# Nanobody design against a Planctomycetota nucleic acid-binding protein

The target was a nucleic acid-binding protein from Planctomycetota, possibly a single domain of it.

Target sequence: MIFVDTWAWIGMADDTDQYHAAVIKQHRKLLKKNRRYVTTDAVLGELIDYLYDATAEPQARAFIRGLLGKANAGTLQLVHISPEYFQRAWQMRQKYHDKPDISFVDFTSMVVMQDLGIVDVFTGDAHFKKVNLGFRLFP

Starting nanobody (both chains numbered sequentially, not by an antibody scheme): QVQLAESGGGLVQPGGSLRLSCSASGGTDFKGYVGWYRQAPGKQRELVASINILRGNKTNYADSVKGRFTISRDNVEKRVYLEMNNLKPEDTAVYYCNADIFAEEYWGQGTQVTVSS

This is the structural model for those sequences.
């Protein structure tokens, strides 16, 4: 399994993104290796906000509907941030108070990754390296 | 190889203003995290302000600069700015741009800001 961060979803969804071609290439490579995608509702929330600001509404709507359809079909694992995940992320926020550049959403992603035993993350965001928890970044 | 470039530093009197600018080489646009850090002699590097472009241009500021400094992004020029108003002697430091680009962290060379009468 590989965790998919907002950075990677944007790269797939927005063909004007400077990394679109690189992200599509990595996406195809991961699919050929039968890598199952995992993401969270918090990550989707960030993606929705970005796409509705940066792309035409029908384009944003179609992409999000596609992801939710894959989640319903079980081909994308969509994890909801439970009260327990929220509290663990809050503990991590406090532990890494010296790294204010790491968002709370990133901490919720890290908690989900740790709980599911996932070390691989599809992202171009270096925050996952900065916590030194053995995450491996796939840009 | 991406390089970050800062500009806009200099000498200014207390109460004055400066605008710092950060850009990435090769026409690279900022997509995610960009932060301004500063380091005064004998002190540790500290975060001053940050913006996360992926998260709705969400900003964060150190308490010591809130209300005086503003971080912003210019999409057309592909730059991140730090507007520094009401500068104080304790703002004297080397200011560094920091950005995440394609899963790697980059730092600029730094630009000197000196606030002195």
């Amino acid at each position: 399994m590989i965790f998919v961060d907002t950075w990677a979803w944007i790269g797939m969804a927005d063909d004007t993104d400077q990394y679109h071609a690189a992200v599509i290439k990595q996406h195809r490579k991961l699919l050929k290796k039968n890598r199952r995608y995992v993401t969270t509702d918090a990550v989707l929330g960030e993606l929705i906000d970005y796409l509705y600001d940066a792309t035409a509404e029908p384009q944003a709507r179609a992409f999000i509907r596609g992801l939710l359809g894959k989640a319903n079909a079980g081909t994308l694992q969509l994890v909801h941030i439970s009260p327990e995940y929220f509290q663990r992320a809050w503990q991590m926020r406090q532990k890494y108070h010296d790294k204010p550049d790491i968002s709370f959403v990133d901490f919720t992603s890290m908690v989900v990754m740790q709980d599911l035993g996932i070390v691989d993350v599809f992202t171009g965001d270096a925050h996952f390296k900065k916590v030194n928890l053995g995450f491996r970044l796939f840009p | 190889q991406v390089q970050l470039a800062e500009s806009g530093g200099g000498l200014v009197q207390p109460g004055g203003s400066l605008r710092l600018s950060c850009s990435a080489s090769g026409g690279t646009d900022f997509k995610g995290y960009v932060g301004w850090y500063r380091q005064a002699p004998g002190k540790q590097r500290e975060l001053v302000a940050s913006i996360n472009i992926l998260r709705g241009n969400k900003t964060n500021y150190a308490d010591s600069v809130k209300g005086r400094f503003t971080i912003s992004r210019d999409n057309v020029e592909k730059r991140v700015y730090l507007e520094m108003n009401n500068l104080k002697p304790e703002d004297t430091a080397v200011y560094y741009c920091n950005a995440d680009i394609f899963a790697e962290e980059y730092w600029g060379q730094g630009t000197q800001v000196t606030v002195s009468s």

All structures and binding changes described here were computed predictions, not laboratory measurements.

## 1. L54G and R55S

In the binder's CDR2, L54 lay against target W7 and I10, while R55 formed salt bridges with target E46 and D106 and a hydrogen bond to S103. The double replacement was predicted to be damaging, so the starting design remained the running best. No reliable binding mode emerged. Losing either the hydrophobic contact or the charge could have been responsible.

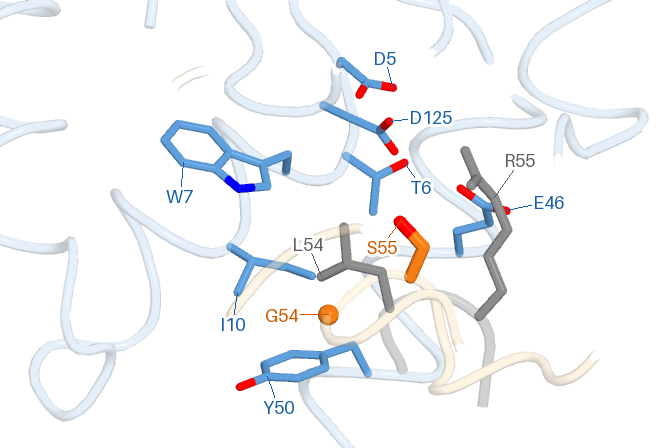
L54G and R55S near target W7, I10 and E46, with old side chains gray, new ones orange and target residues blue. These views use one predicted model apiece and draw its polar contacts as dashes; the discussion ignores those that don't recur across predictions.

## 2. K31T

Binder K31, in CDR1, touched target W7, D17 and Y19, forming a salt bridge with D17 and a hydrogen bond to the W7 backbone. The calculation disfavored threonine and could not place the mutant with confidence. A short, neutral side chain probably could not reach those polar partners.

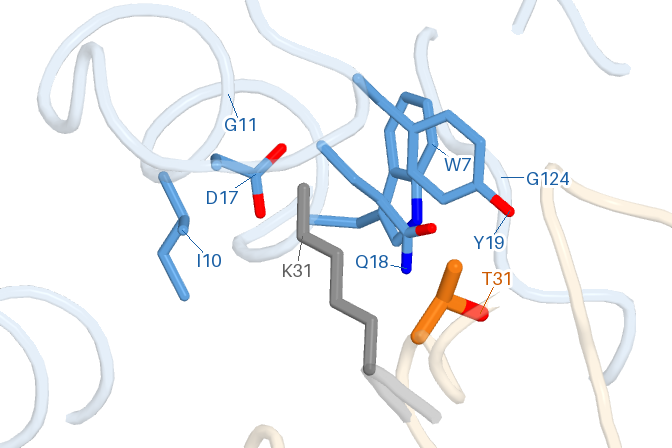
K31T, laid onto the earlier design's pose, near target W7, D17 and Y19.

## 3. F102S

The ring of F102, in the binder's CDR3, sat among target W7, Y19, A22 and P139. Serine had a negative predicted effect. Its pose was uncertain, plausibly because a small polar residue left this largely hydrophobic site unfilled.

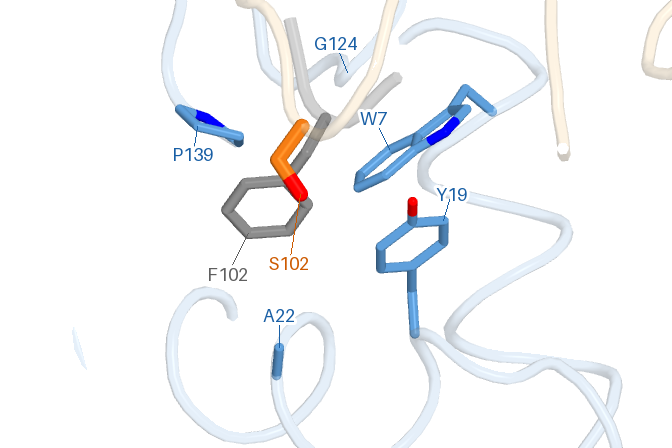
F102S among target W7, Y19, A22 and P139.

## 4. Y33W and E105Q

Binder Y33 (CDR1) rested on target D101, and binder E105 (CDR3) paired with target K130. Together, the replacements were disfavored by the calculation. The model gave no dependable complex, and the cost of a bulkier ring could not be separated from that of a neutralized charge.

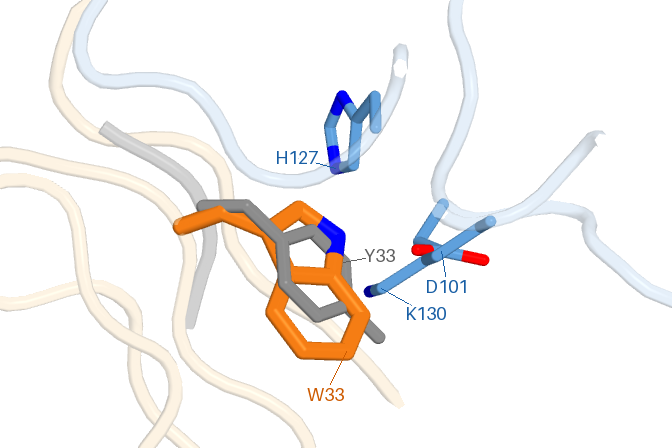
Y33W near target D101, H127 and K130.

## 5. L54F

This mutant put an aromatic ring in place of the binder leucine that contacted target W7 and I10. It was predicted to be damaging, and its placement was unreliable. Phenylalanine kept the hydrophobic character but may have been too broad and rigid.

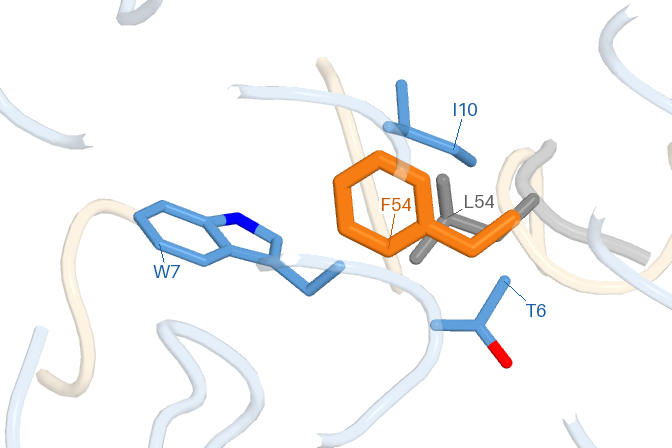
L54F beside target T6, W7 and I10.

## 6. L54M

The same leucine, against target W7 and I10, was exchanged for methionine. The predicted effect was positive, and this mutant became the running best. M54 kept both contacts. Its flexible, unbranched chain may have followed the surface more closely.

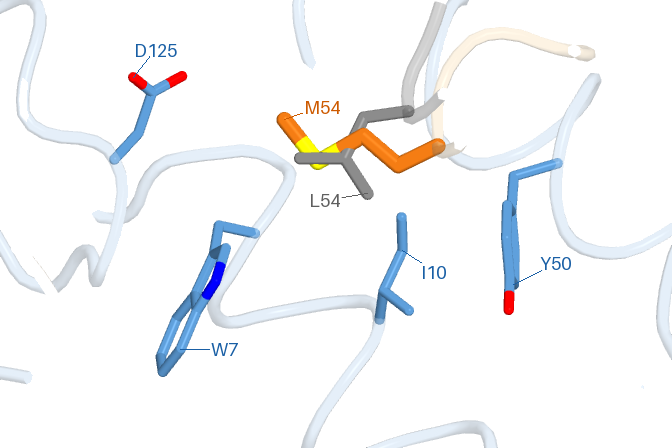
L54M beside target W7, I10 and Y50.

## 7. D100F

Binder D100, in CDR3, touched target A126, hydrogen-bonded to H127 and formed a salt bridge with K130, but also lay near the like charges of target D101 and D125. The calculation strongly disfavored phenylalanine, returning no trustworthy pose. The aspartate's polar bonds probably outweighed any repulsion, although the ring may also have been too large.

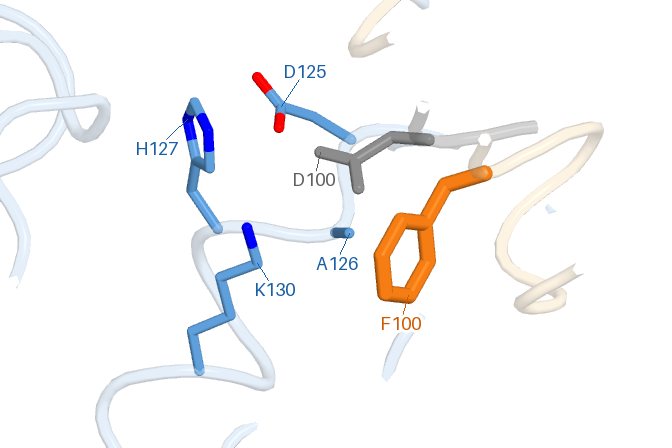
D100F near target D125, A126, H127 and K130.

## 8. T28G and R55S

In CDR1, binder T28 only grazed target Q18 and Y19, whereas binder R55 lay along target E46 and bonded to E46, D106 and S103. The pair was predicted to be highly damaging, and the binder's position was unresolved. Lost charge pairing was a plausible cause, but R55S was never tested alone, and glycine could have loosened CDR1.

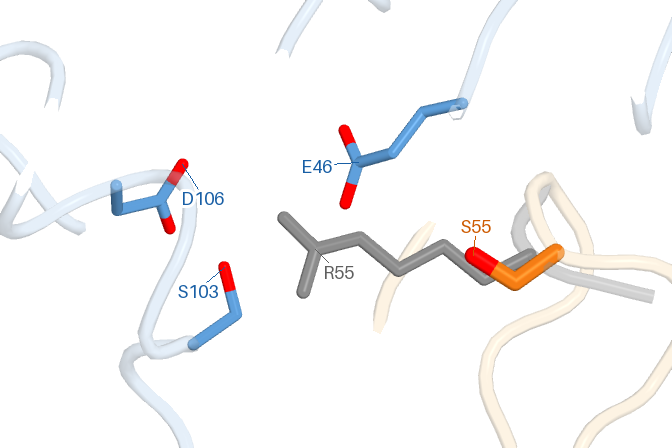
R55S near target E46, S103 and D106.

## 9. A103R

Binder A103, in CDR3, nestled against target G124, L137 and P139, and its backbone hydrogen-bonded to G124 and K129. Arginine had a large negative predicted effect. No convincing complex formed in the model, suggesting too little room for a long side chain.

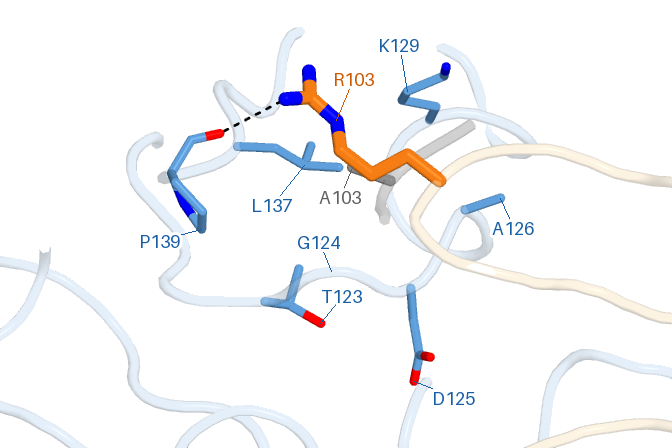
A103R near target G124, K129, L137 and P139.

## 10. K31L

In the running best, binder K31 contacted target W7, I10, D17 and Y19, with its salt bridge and hydrogen bond intact. Leucine was strongly disfavored and left the pose in doubt. Like threonine, it lacked the terminal amine, so hydrophobic contact alone appeared insufficient here.

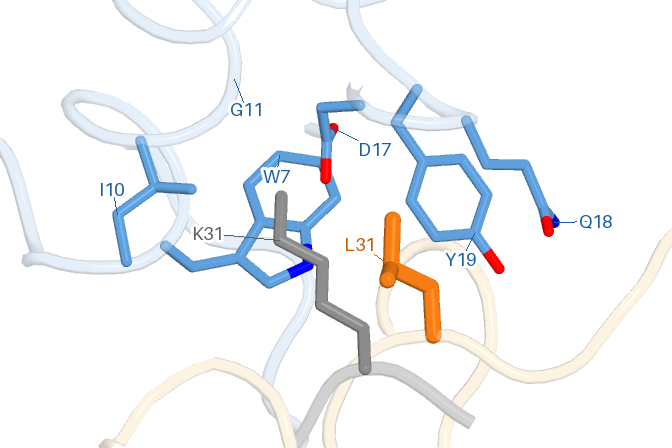
K31L near target W7, I10, D17 and Y19.

## 11. Y33F

This replacement removed the hydroxyl from binder Y33, which leaned on target D101. It was predicted to be advantageous and joined M54 in the running best. F33 touched the same residue, so the contacts did not explain the gain. The hydroxyl had shown no hydrogen bond to the target and may have been costly to bury.

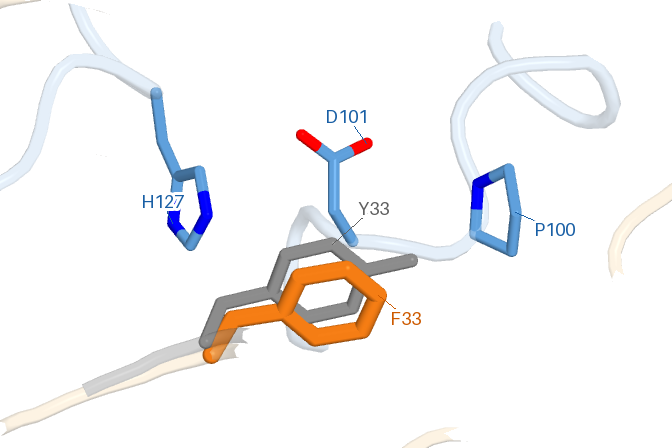
Y33F near target P100, D101 and H127.

## 12. F33G and A103G

Two binder side chains were removed: F33, which met target D101, and A103, which met target G124, L137 and P139. The predicted effect was negative. G33 made no consistent contact, and G103 kept its backbone hydrogen bonds but lost the alanine's packing.

Elsewhere, binder G27 and T28 gained hydrogen bonds to target Q18, and binder D29 approached the like charge of target D17. Binder K31 lost its packing with target I10 and Y19, and binder M54 lost a contact with target Y50. Reduced packing probably mattered, though neither replacement could be singled out.

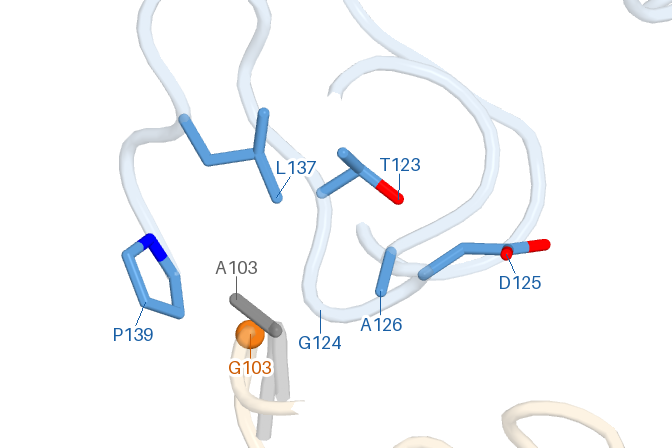
A103G near target G124, L137 and P139.

## 13. T28I and R55K

Binder T28 lightly brushed target Q18 and Y19, and binder R55 formed salt bridges with target E46 and D106. The calculation favored this mutant, and both replacements entered the running best. I28 remained peripheral, and binder M54 lost its contact with target Y50. K55 kept both salt bridges and made a hydrogen bond to target S103, which arginine had made only in earlier models. Lysine may have fitted the acidic site better, but its contribution was not isolated.

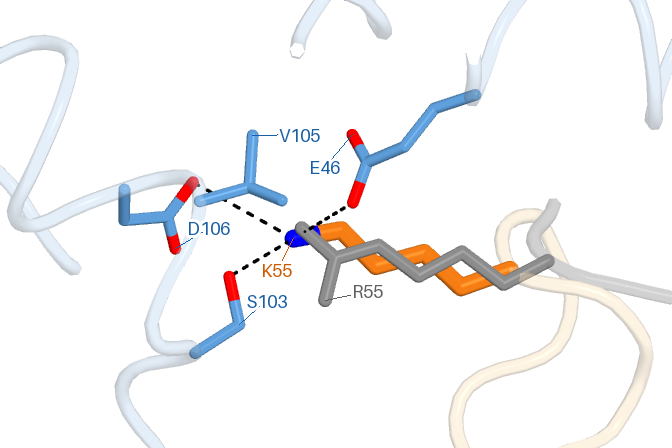
R55K near target E46, S103 and D106.

## 14. M54W

Tryptophan replaced the binder methionine lying against target W7 and I10. A strongly damaging effect was predicted, with no well-defined pose. Taken with L54F, this suggested that the site accommodated aromatic rings poorly.

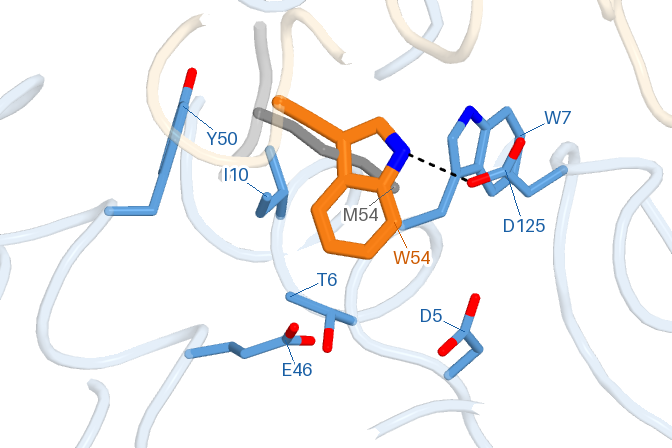
M54W near target W7, I10, E46 and Y50.

## 15. M54L

Binder M54, still on target W7 and I10, was returned to leucine, now alongside I28, F33 and K55. The predicted effect was strongly negative. L54 touched target T6 as well as W7 and I10, but the binder lost three contacts elsewhere: K31 with target I10, framework L47 with target P100, and the D100 hydrogen bond to the target A126 backbone. The branched side chain may have shifted the whole binder.

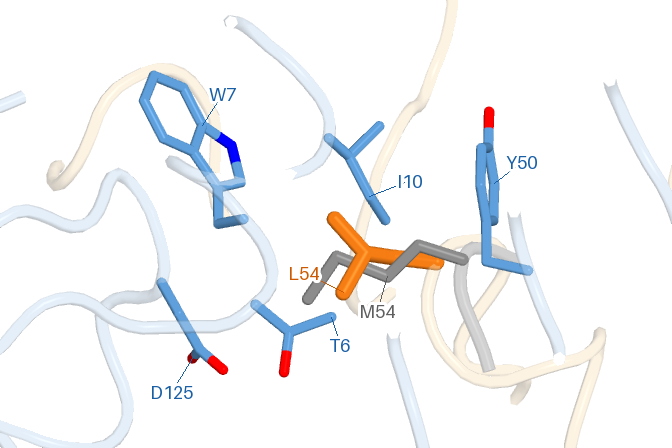
M54L beside target T6, W7 and I10.

## 16. A103L

Leucine was tried at binder A103, whose methyl group fitted against target G124, L137 and P139. The calculation heavily disfavored it and found no credible placement. Since leucine was uncharged, size seemed a likelier explanation than charge for this result and for A103R.

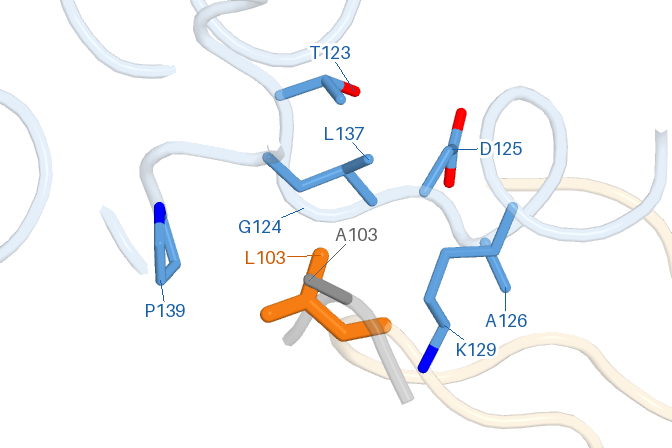
A103L near target G124, L137 and P139.

## 17. A103I

Isoleucine replaced the same alanine, next to its backbone hydrogen bonds with target G124 and K129. This mutant was predicted to be very damaging, and its pose was indeterminate. Branching close to the backbone probably prevented the close approach those bonds required.

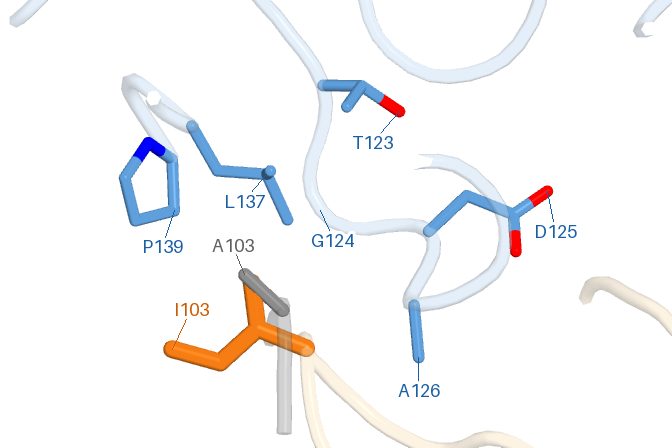
A103I near target G124, L137 and P139.

## The final design and what the target wants

The best design overall was mutant 13, carrying T28I, Y33F, L54M and R55K. The calculation favored it by a wide margin over the start and modelled its interface with confidence.

Final sequence: QVQLAESGGGLVQPGGSLRLSCSASGGIDFKGFVGWYRQAPGKQRELVASINIMKGNKTNYADSVKGRFTISRDNVEKRVYLEMNNLKPEDTAVYYCNADIFAEEYWGQGTQVTVSS

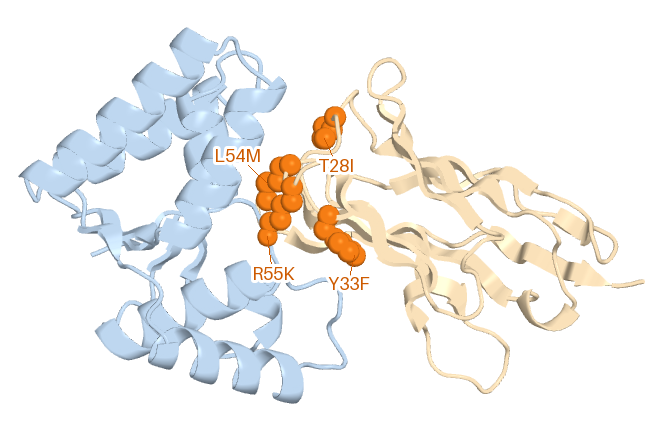
The final complex, with the target pale blue, the binder pale orange and side chains that differ from the start as orange spheres.

The predictions favored three hydrophobic contacts around target W7: flexible methionine at binder position 54, phenylalanine at 102 and the long stem of lysine at 31, whose amine also paired with target D17. They favored phenylalanine over tyrosine at binder 33, against target D101, and a small alanine at 103, where the backbone bonded to target G124 and K129.

Complementary charges completed the modelled interface. Binder K55 met target E46 and D106, binder D100 and E105 met target K130, and binder E104 met target K129. Replacements at 55 and 105, like those at the peripheral position 28, were tested only in pairs, and E104 was never varied, so their individual importance remained uncertain.

The predictions argued against aromatic or branched residues at binder 54, bulky side chains at 103, a small polar residue at 102, and giving up the charge at 31 or 100.